# Design review: a minibinder against a Sphingopyxis nuclease

The target is a nuclease from Sphingopyxis sp. MG, or possibly one domain of it: MGGASVGEGAEGNACIASVHDGDTFRTCSGERVRLVAQSGPMDAPELPGSPRCHRCDPAPGIAARDRLRVILRQPAKLHCNGTDRYKRALCRVTVNGKDVGDQLVREGHAVIRNDWR

The starting design is a 69-residue minibinder: QLSLLDQMELAWMEFKDFLTDQGQENPTAKQLQAFKQVMKIFKDNPDIDGYVSMEVNGKTLKFKMKKNQ

Predicted structure:
């Protein structure tokens, strides 16, 4: 277990290229990230045009995306483990020591999905 | 194996990536209409192995379609 180098997992802030919705963003290397909260899997409202959004209200999805974009303008650290079926990296994200996923849930921009823990 | 809906969702993610790579935050109505036509091709041809494409800002965006595997 000496492979867990001192400081290596805590060094460097993530480089965020774009935020696509309230639970998905891309890094500067092009990797898609699916945001996971410390409290569990989370889900943000869909944006207009999504195949899962027939006649959804666009405002909640846009609000969640815009809020995540603002949060991620600050130095952020990613803690990634595994991928989903779309090959997105499943990552918890912290900003100023606070979990971003939990923050979005507290602010009403996302909900926790504890299916199949 | 990705279901039809999963493949359509992946296409949606690729479309959003393409727009944001060009500095565009939201699709135009015309671009959404074009993307809806791509989605109709997915729905109408669930057993196609191939590609569907659309023009976005003068560039070609291709979507890979796979049979349920």
């Amino acid at each position: 277990m000496g492979g867990a180098s001192v400081g290596e997992g805590a060094e460097g802030n993530a480089c965020i290229a774009s935020v696509h919705d309230g639970d998905t963003f891309r890094t500067c290397s092009g990797e898609r990230v699916r945001l996971v909260a410390q409290s569990g899997p989370m889900d943000a409202p869909e944006l207009p045009g999504s195949p899962r959004c027939h006649r959804c209200d666009p405002a909640p999805g846009i609000a969640a995306r815009d809020r995540l974009r603002v949060i991620l303008r600050q130095p952020a650290k990613l803690h990634c483990n595994g991928t989903d079926r779309y090959k997105r990296a499943l990552c918890r994200v912290t900003v100023n020591g606070k979990d971003v996923g939990d923050q979005l849930v507290r602010e009403g921009h996302a909900v926790i999905r504890n299916d199949w823990r | 194996q990705l279901s039809l809906l999963d493949q359509m969702e992946l296409a949606w993610m690729e479309f959003k990536d393409f727009l944001t790579d060009q500095g565009q935050e939201n699709p135009t109505a015309k671009q959404l209409q074009a993307f809806k036509q791509v989605m109709k091709i997915f729905k109408d041809n669930p057993d196609i192995d191939g590609y569907v494409s659309m023009e976005v800002n003068g560039k070609t965006l291709k979507f890979k379609m796979k049979k349920n595997q």

The site on the target is rich in arginine. Strands contribute Ser18, His20, Arg26, Arg32 and Arg88, and Arg65 and Arg69 lie in helical structure. One loop runs from Leu47 to Arg52, and another presents Arg85 and Tyr86. The binder lays its first helix across this surface, and the loop after that helix reaches target Arg65 and Arg69.

All structures and binding effects here are computed predictions, not measurements. Each round mutates the baseline, meaning the best design so far, and is compared with it. Mutations are always in the binder.

## The first helix and its flanking loops

Round 1 makes Leu2→Asn/Glu25→Asn. Leu2, near the binder's N-terminus, rests on target Arg85, while Glu25, in the loop after the first helix, forms a salt bridge with target Arg69. The predicted effect on affinity is detrimental. Asn2 finds no lasting contact, and Asn25 only grazes target Arg65 and Arg69. Either end could account for the loss, so the starting design remains the baseline.

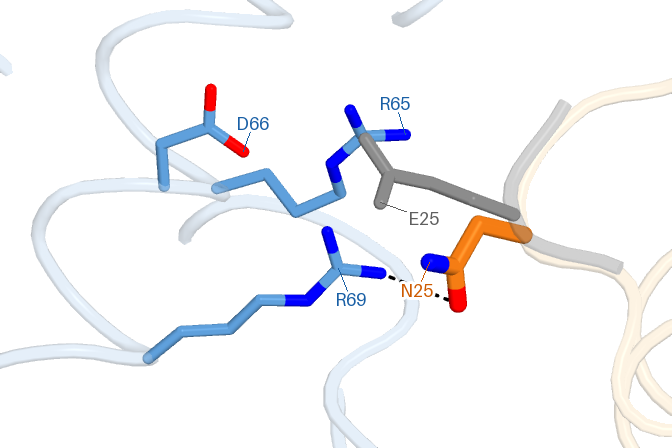
Glu25→Asn near target Arg65, Asp66 and Arg69, with the old side chain in gray, the new one in orange and target residues in blue. These views use one predicted model apiece and draw its polar contacts as dashes; the text goes by what most predictions agree on, which may be fewer bonds.

Round 2 changes the binder by Glu9→Asn/Phe35→Tyr. Glu9, in the first helix, pairs with target Arg52 and lies against Tyr86, though it is also near the like-charged Glu46. Phe35, in the second helix, just brushes target Gly49. What follows for predicted binding is severe impairment. The variant has no reliable bound pose from which to read contacts. Losing the salt bridge is a plausible cause, but the added tyrosine hydroxyl cannot be excluded.

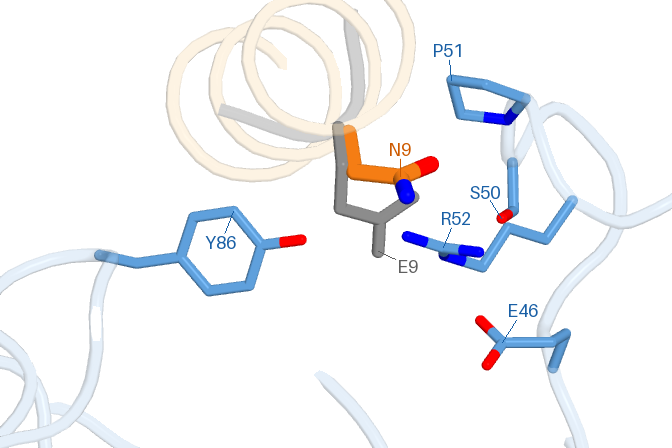
Glu9→Asn, overlaid on the baseline's pose, with target Glu46, Pro51, Arg52 and Tyr86.

Round 3 tries Asp17→His. From the first helix, Asp17 forms salt bridges with target Arg26 and Arg32 and a hydrogen bond with His20. The variant should bind far less tightly than the baseline, and its position on the target becomes uncertain. A bulkier, mostly neutral ring is probably a poor substitute for a compact carboxylate between arginines.

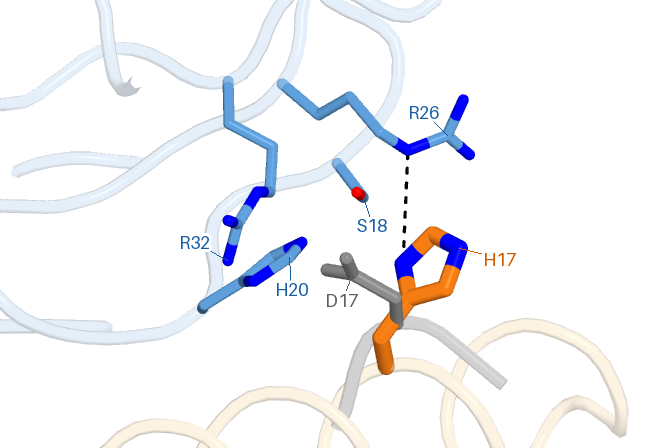
Asp17→His among target Ser18, His20, Arg26 and Arg32.

Round 4 combines Asp6→Ser/Met13→Leu, both in the first helix. Asp6 pairs with target Arg52 and Arg85 and hydrogen-bonds to Tyr86, while Met13 lies against target Arg32, Tyr86 and Arg88. Once these mutations are made, the binder is expected to grip more loosely. Ser6 hydrogen-bonds to Arg85 and touches Tyr86 but cannot form salt bridges, and Leu13 no longer reaches Arg32. New contacts from binder Trp12 to target Leu47 and binder Thr20 to target His20 apparently fail to compensate. Either mutation, or both, may be responsible.

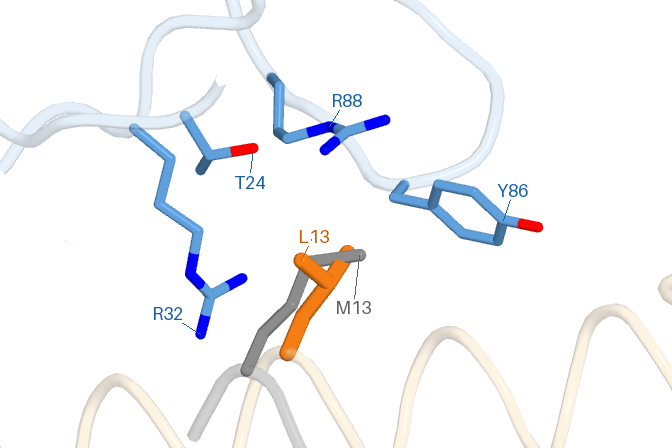
Met13→Leu with target Thr24, Arg32, Tyr86 and Arg88.

Round 5 introduces Leu5→Lys/Leu10→Met in the same helix. Leu5 leans on target Arg52, and Leu10 has only a glancing contact with target Arg32. The binder bearing this pair is predicted to stick less well than the baseline. Met10 reaches target Tyr86 and binder Glu9 settles against Arg52, but Lys5 makes no stable contact and binder Leu2 leaves target Arg85. Trading a hydrophobic contact for a positive charge beside an arginine is a likely cost, although this round does not isolate it.

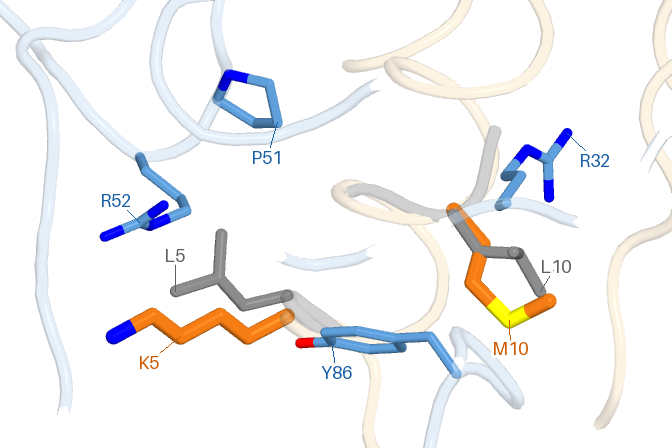
Leu5→Lys/Leu10→Met near target Arg32, Pro51, Arg52 and Tyr86.

Round 6 makes Asp6→Ile alone, replacing the acid that engages target Arg52, Arg85 and Tyr86. Predicted affinity turns out lower, and no dependable pose emerges. Isoleucine offers neither charge nor a side-chain hydrogen bond, which suggests that the polar interactions here matter, as the serine variant also hinted.

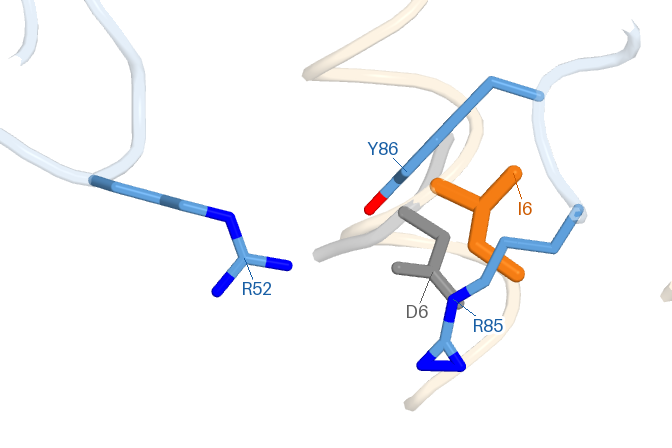
Asp6→Ile beside target Arg52, Arg85 and Tyr86.

Round 7 pairs Met13→Leu/Glu25→Arg, altering the side chain that lies on target Arg32, Tyr86 and Arg88 and the acid that bridges to target Arg69. The computed effect on affinity is unfavorable. This time Leu13 keeps all of methionine's partners, and binder Asp17 gains packing against Arg32. Arg25, however, puts a positive charge next to Arg69. That reversal is the more obvious suspect, though leucine may contribute.

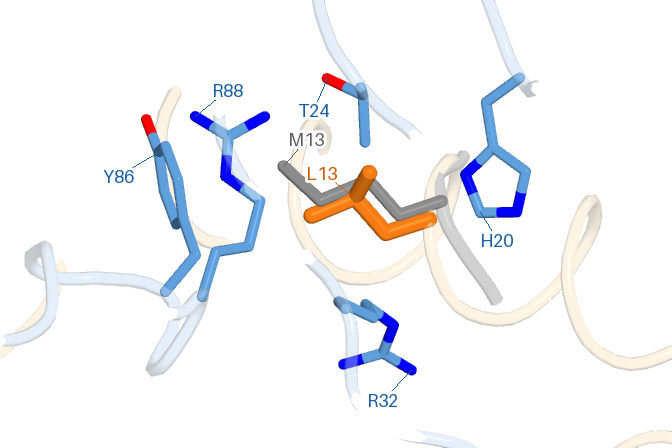
Met13→Leu with target His20, Arg32, Tyr86 and Arg88.

## The target's Pro48–Pro51 loop and the arginine patches

Round 8 changes the binder by Trp12→Lys. Trp12 projects from the first helix and covers target Pro48, Gly49, Ser50 and Pro51. The prediction is a major impairment of binding, with no trustworthy pose. Prolines and exposed glycine backbone suit a broad, flat ring, and a thin, charged lysine probably cannot cover the same surface.

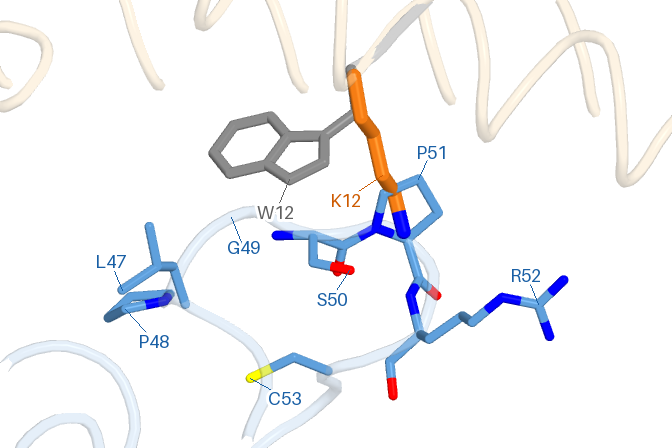
Trp12→Lys, overlaid on the baseline's pose, along target residues Leu47 to Cys53.

Round 9 tests Asp17→Asn, at the acid held by target His20, Arg26 and Arg32. This variant should bind much more weakly than the baseline, and it cannot be placed on the target with confidence. Asparagine keeps nearly the same size and can still hydrogen-bond. Taken with the histidine result, this points to the negative charge as the essential feature.

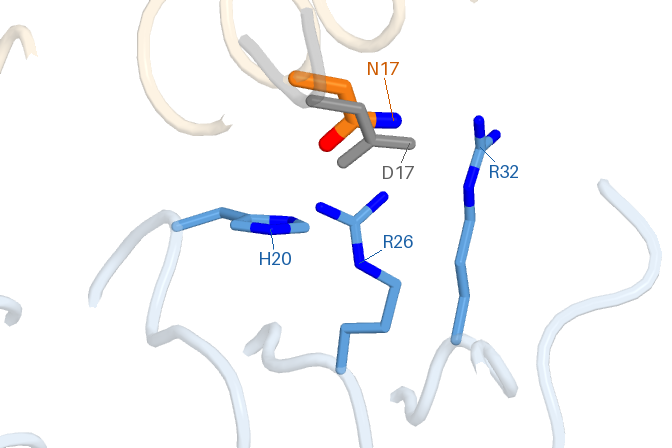
Asp17→Asn facing target His20, Arg26 and Arg32.

Round 10 makes Phe35→Trp/Gly50→Val. Phe35 only skims target Gly49 from the second helix, and binder Gly50, in a strand, has no persistent contact with the target. With these mutations, the binder is expected to grip more tightly. Trp35 lies against Gly49 and hydrogen-bonds to its backbone, which an indole NH can do and phenylalanine cannot. Binder Leu32 now meets target Pro48, and binder Leu10 meets target Tyr86. Val50 stays off the interface but could steady the fold, since valine favors strands, so the credit cannot be assigned to one mutation. This variant becomes the baseline.

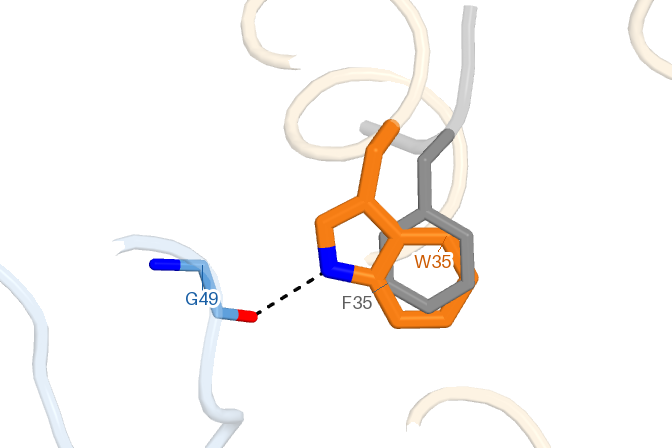
Phe35→Trp next to target Gly49.

Round 11 applies Glu9→Asp/Leu10→Lys to the new baseline. Here Glu9 touches target Pro51 and Tyr86 and pairs with Arg52, while Leu10 also rests on Tyr86. The binder bearing both is predicted to hold on less well. Asp9 keeps the salt bridge and adds a hydrogen bond to Tyr86, but loses Pro51. Lys10 still touches Tyr86, and binder Met13 loses target Arg32. The shorter reach of aspartate or the extra positive charge in a basic site could explain the decline.

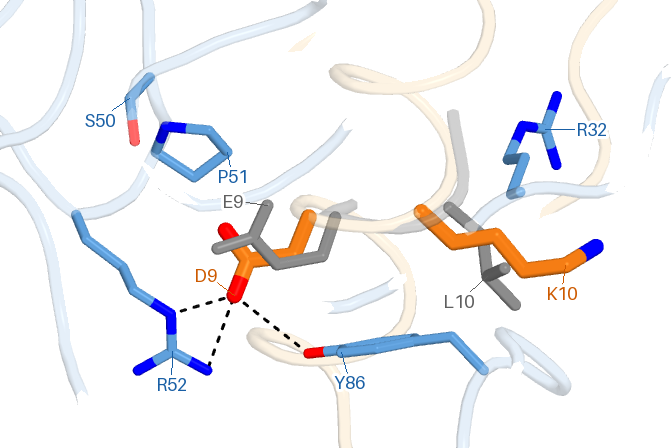
Glu9→Asp/Leu10→Lys with target Arg32, Pro51, Arg52 and Tyr86.

Round 12 makes Glu25→Lys alone, at the loop residue that pairs with target Arg69. Computed affinity comes out lower. Position 25 gains a backbone hydrogen bond to target Arg65, but its side chain now shares the charge of nearby Arg69, and binder Thr20 slips off target Ser18. Asparagine, arginine and lysine have all removed this salt bridge in weaker-ranked designs, which argues for keeping the acid.

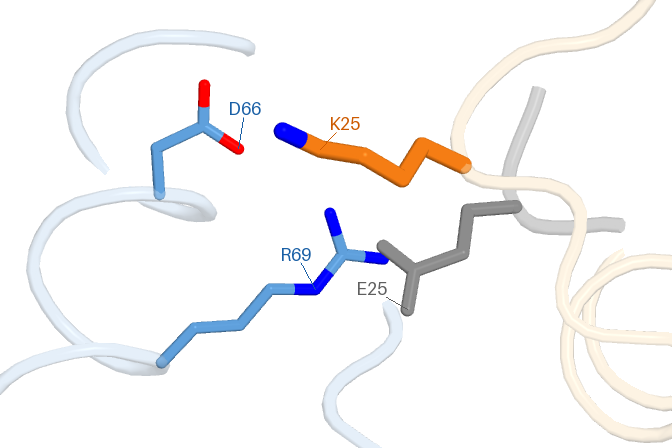
Glu25→Lys near target Asp66 and Arg69.

Round 13 combines Asp6→Val/Leu32→Trp. In this baseline, Asp6 bridges to target Arg85 and hydrogen-bonds to Tyr86, and Leu32, in the second helix, sits on target Pro48. The expected effect on affinity is strongly detrimental, and the bound arrangement is left unresolved. Valine removes the same polar chemistry as isoleucine did, and tryptophan may crowd Pro48, but their shares cannot be separated.

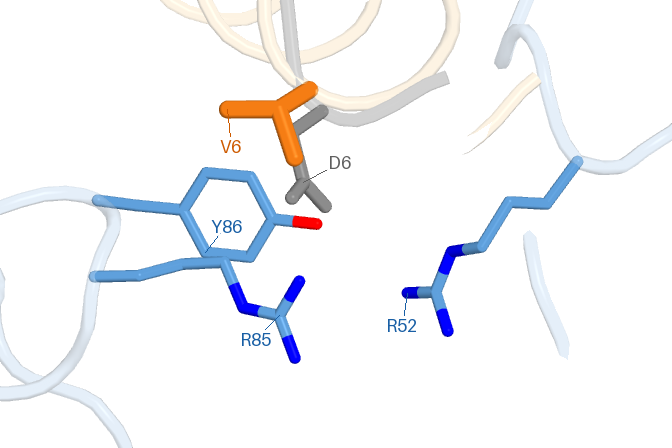
Asp6→Val beside target Arg52, Arg85 and Tyr86.

## The middle of the first helix

Round 14 changes the binder by Met13→His, at the side chain spanning target Arg32, Tyr86 and Arg88. A large impairment of binding is predicted. His13 retains only Tyr86, while binder Asp6 loses its packing on target Arg85 and binder Thr20 leaves target Ser18. Flexible, nonpolar methionine probably fits along the arginine side chains in a way that a stiff, polar ring cannot.

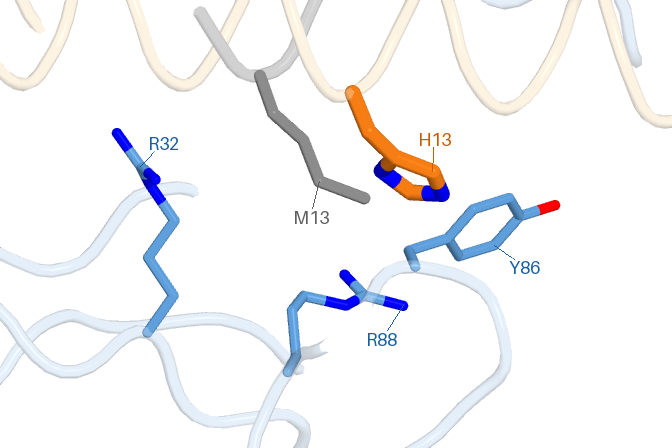
Met13→His among target Arg32, Tyr86 and Arg88.

Round 15 tries Lys16→Leu. Lys16 lies against target His20, hydrogen-bonds to its backbone and forms a salt bridge with target Asp21. The variant should bind more tightly than the baseline. Leu16 keeps the packing on His20 and gives up both polar interactions. Binder Glu25, through its backbone, and binder Asn26 gain hydrogen bonds to target Arg69, although binder Asp6 loses packing on target Arg85. Leucine may cover His20 at a lower cost in shed water, and it removes a positive charge from a binder facing many arginines. The mutation is carried into the baseline.

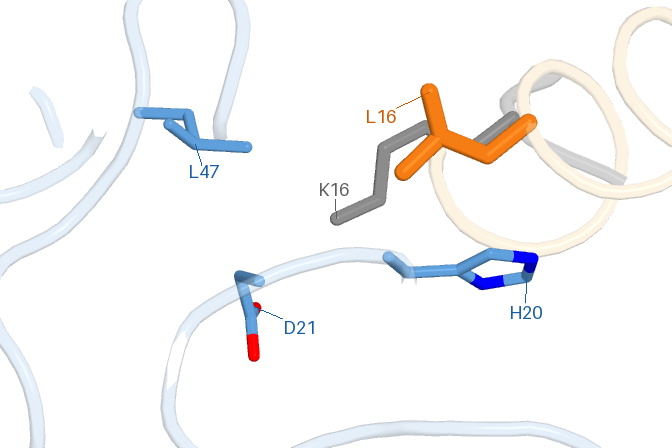
Lys16→Leu with target His20, Asp21 and Leu47.

Round 16 makes Met13→Asp/Glu14→Gln. Met13 still spans target Arg32, Tyr86 and Arg88, and its neighbor Glu14 hardly touches Arg32. Once both are replaced, the modelled grip is far looser. Asp13 abandons methionine's partners and hydrogen-bonds to target His20, while Gln14 makes no regular contact. Binder Glu9 shifts from target Tyr86 toward Pro51 and Arg52. Gln14 may play a part, but together with the histidine result this suggests that position 13 needs nonpolar bulk, even with arginines around it. The baseline is unchanged.

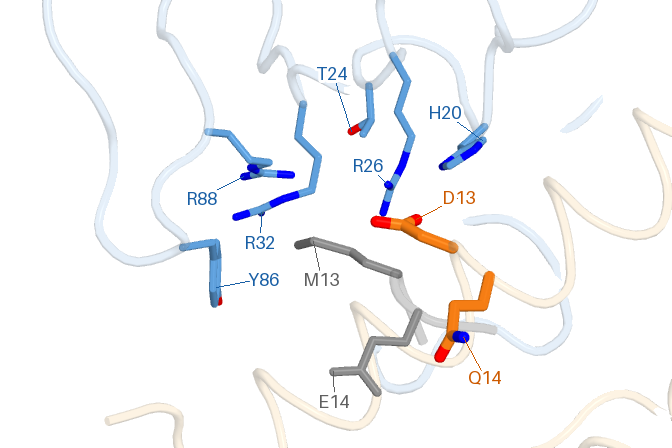
Met13→Asp/Glu14→Gln with target His20, Arg26, Arg32, Tyr86 and Arg88.

## The complex and what the target favors

The best design overall comes from round 15 and carries Lys16→Leu/Phe35→Trp/Gly50→Val. Its interface is modelled with confidence, and it is predicted to bind far better than the start: QLSLLDQMELAWMEFLDFLTDQGQENPTAKQLQAWKQVMKIFKDNPDIDVYVSMEVNGKTLKFKMKKNQ

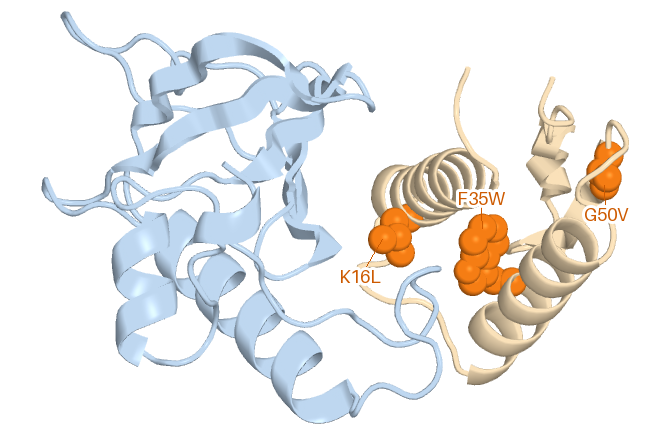
The whole final complex, with the target in pale blue, the binder in pale orange and the side chains that differ from the start as orange spheres.

The predictions favor acids placed against particular target arginines. Binder Asp17, facing Arg26 and Arg32, is the clearest case, since even asparagine falls far short. Binder Asp6 serves target Arg85 and Tyr86, and binder Glu25 serves target Arg69. Binder Asp21 also pairs with target Arg26, though it is never varied. Binder Glu9 looks worth keeping, but the evidence comes only from paired mutations, and in the final model it simply packs on target Tyr86.

Elsewhere, the predictions favor aromatic and nonpolar coverage. The target's Pro48–Pro51 loop takes binder Trp12 and Trp35, supported by Leu5, Met8, Leu32 and Met39, with Trp35 arriving alongside Val50. Methionine is the preferred side chain tried at binder position 13, across target Arg32, Tyr86 and Arg88. At position 16, leucine against target His20 is preferred even to a lysine that makes a salt bridge.

The changes to avoid, on these predictions, are removing the charge at binder positions 6, 17 or 25, putting polar side chains at 12 or 13, and adding positive charge to the binding face: every variant that introduces lysine or arginine is predicted to bind less well.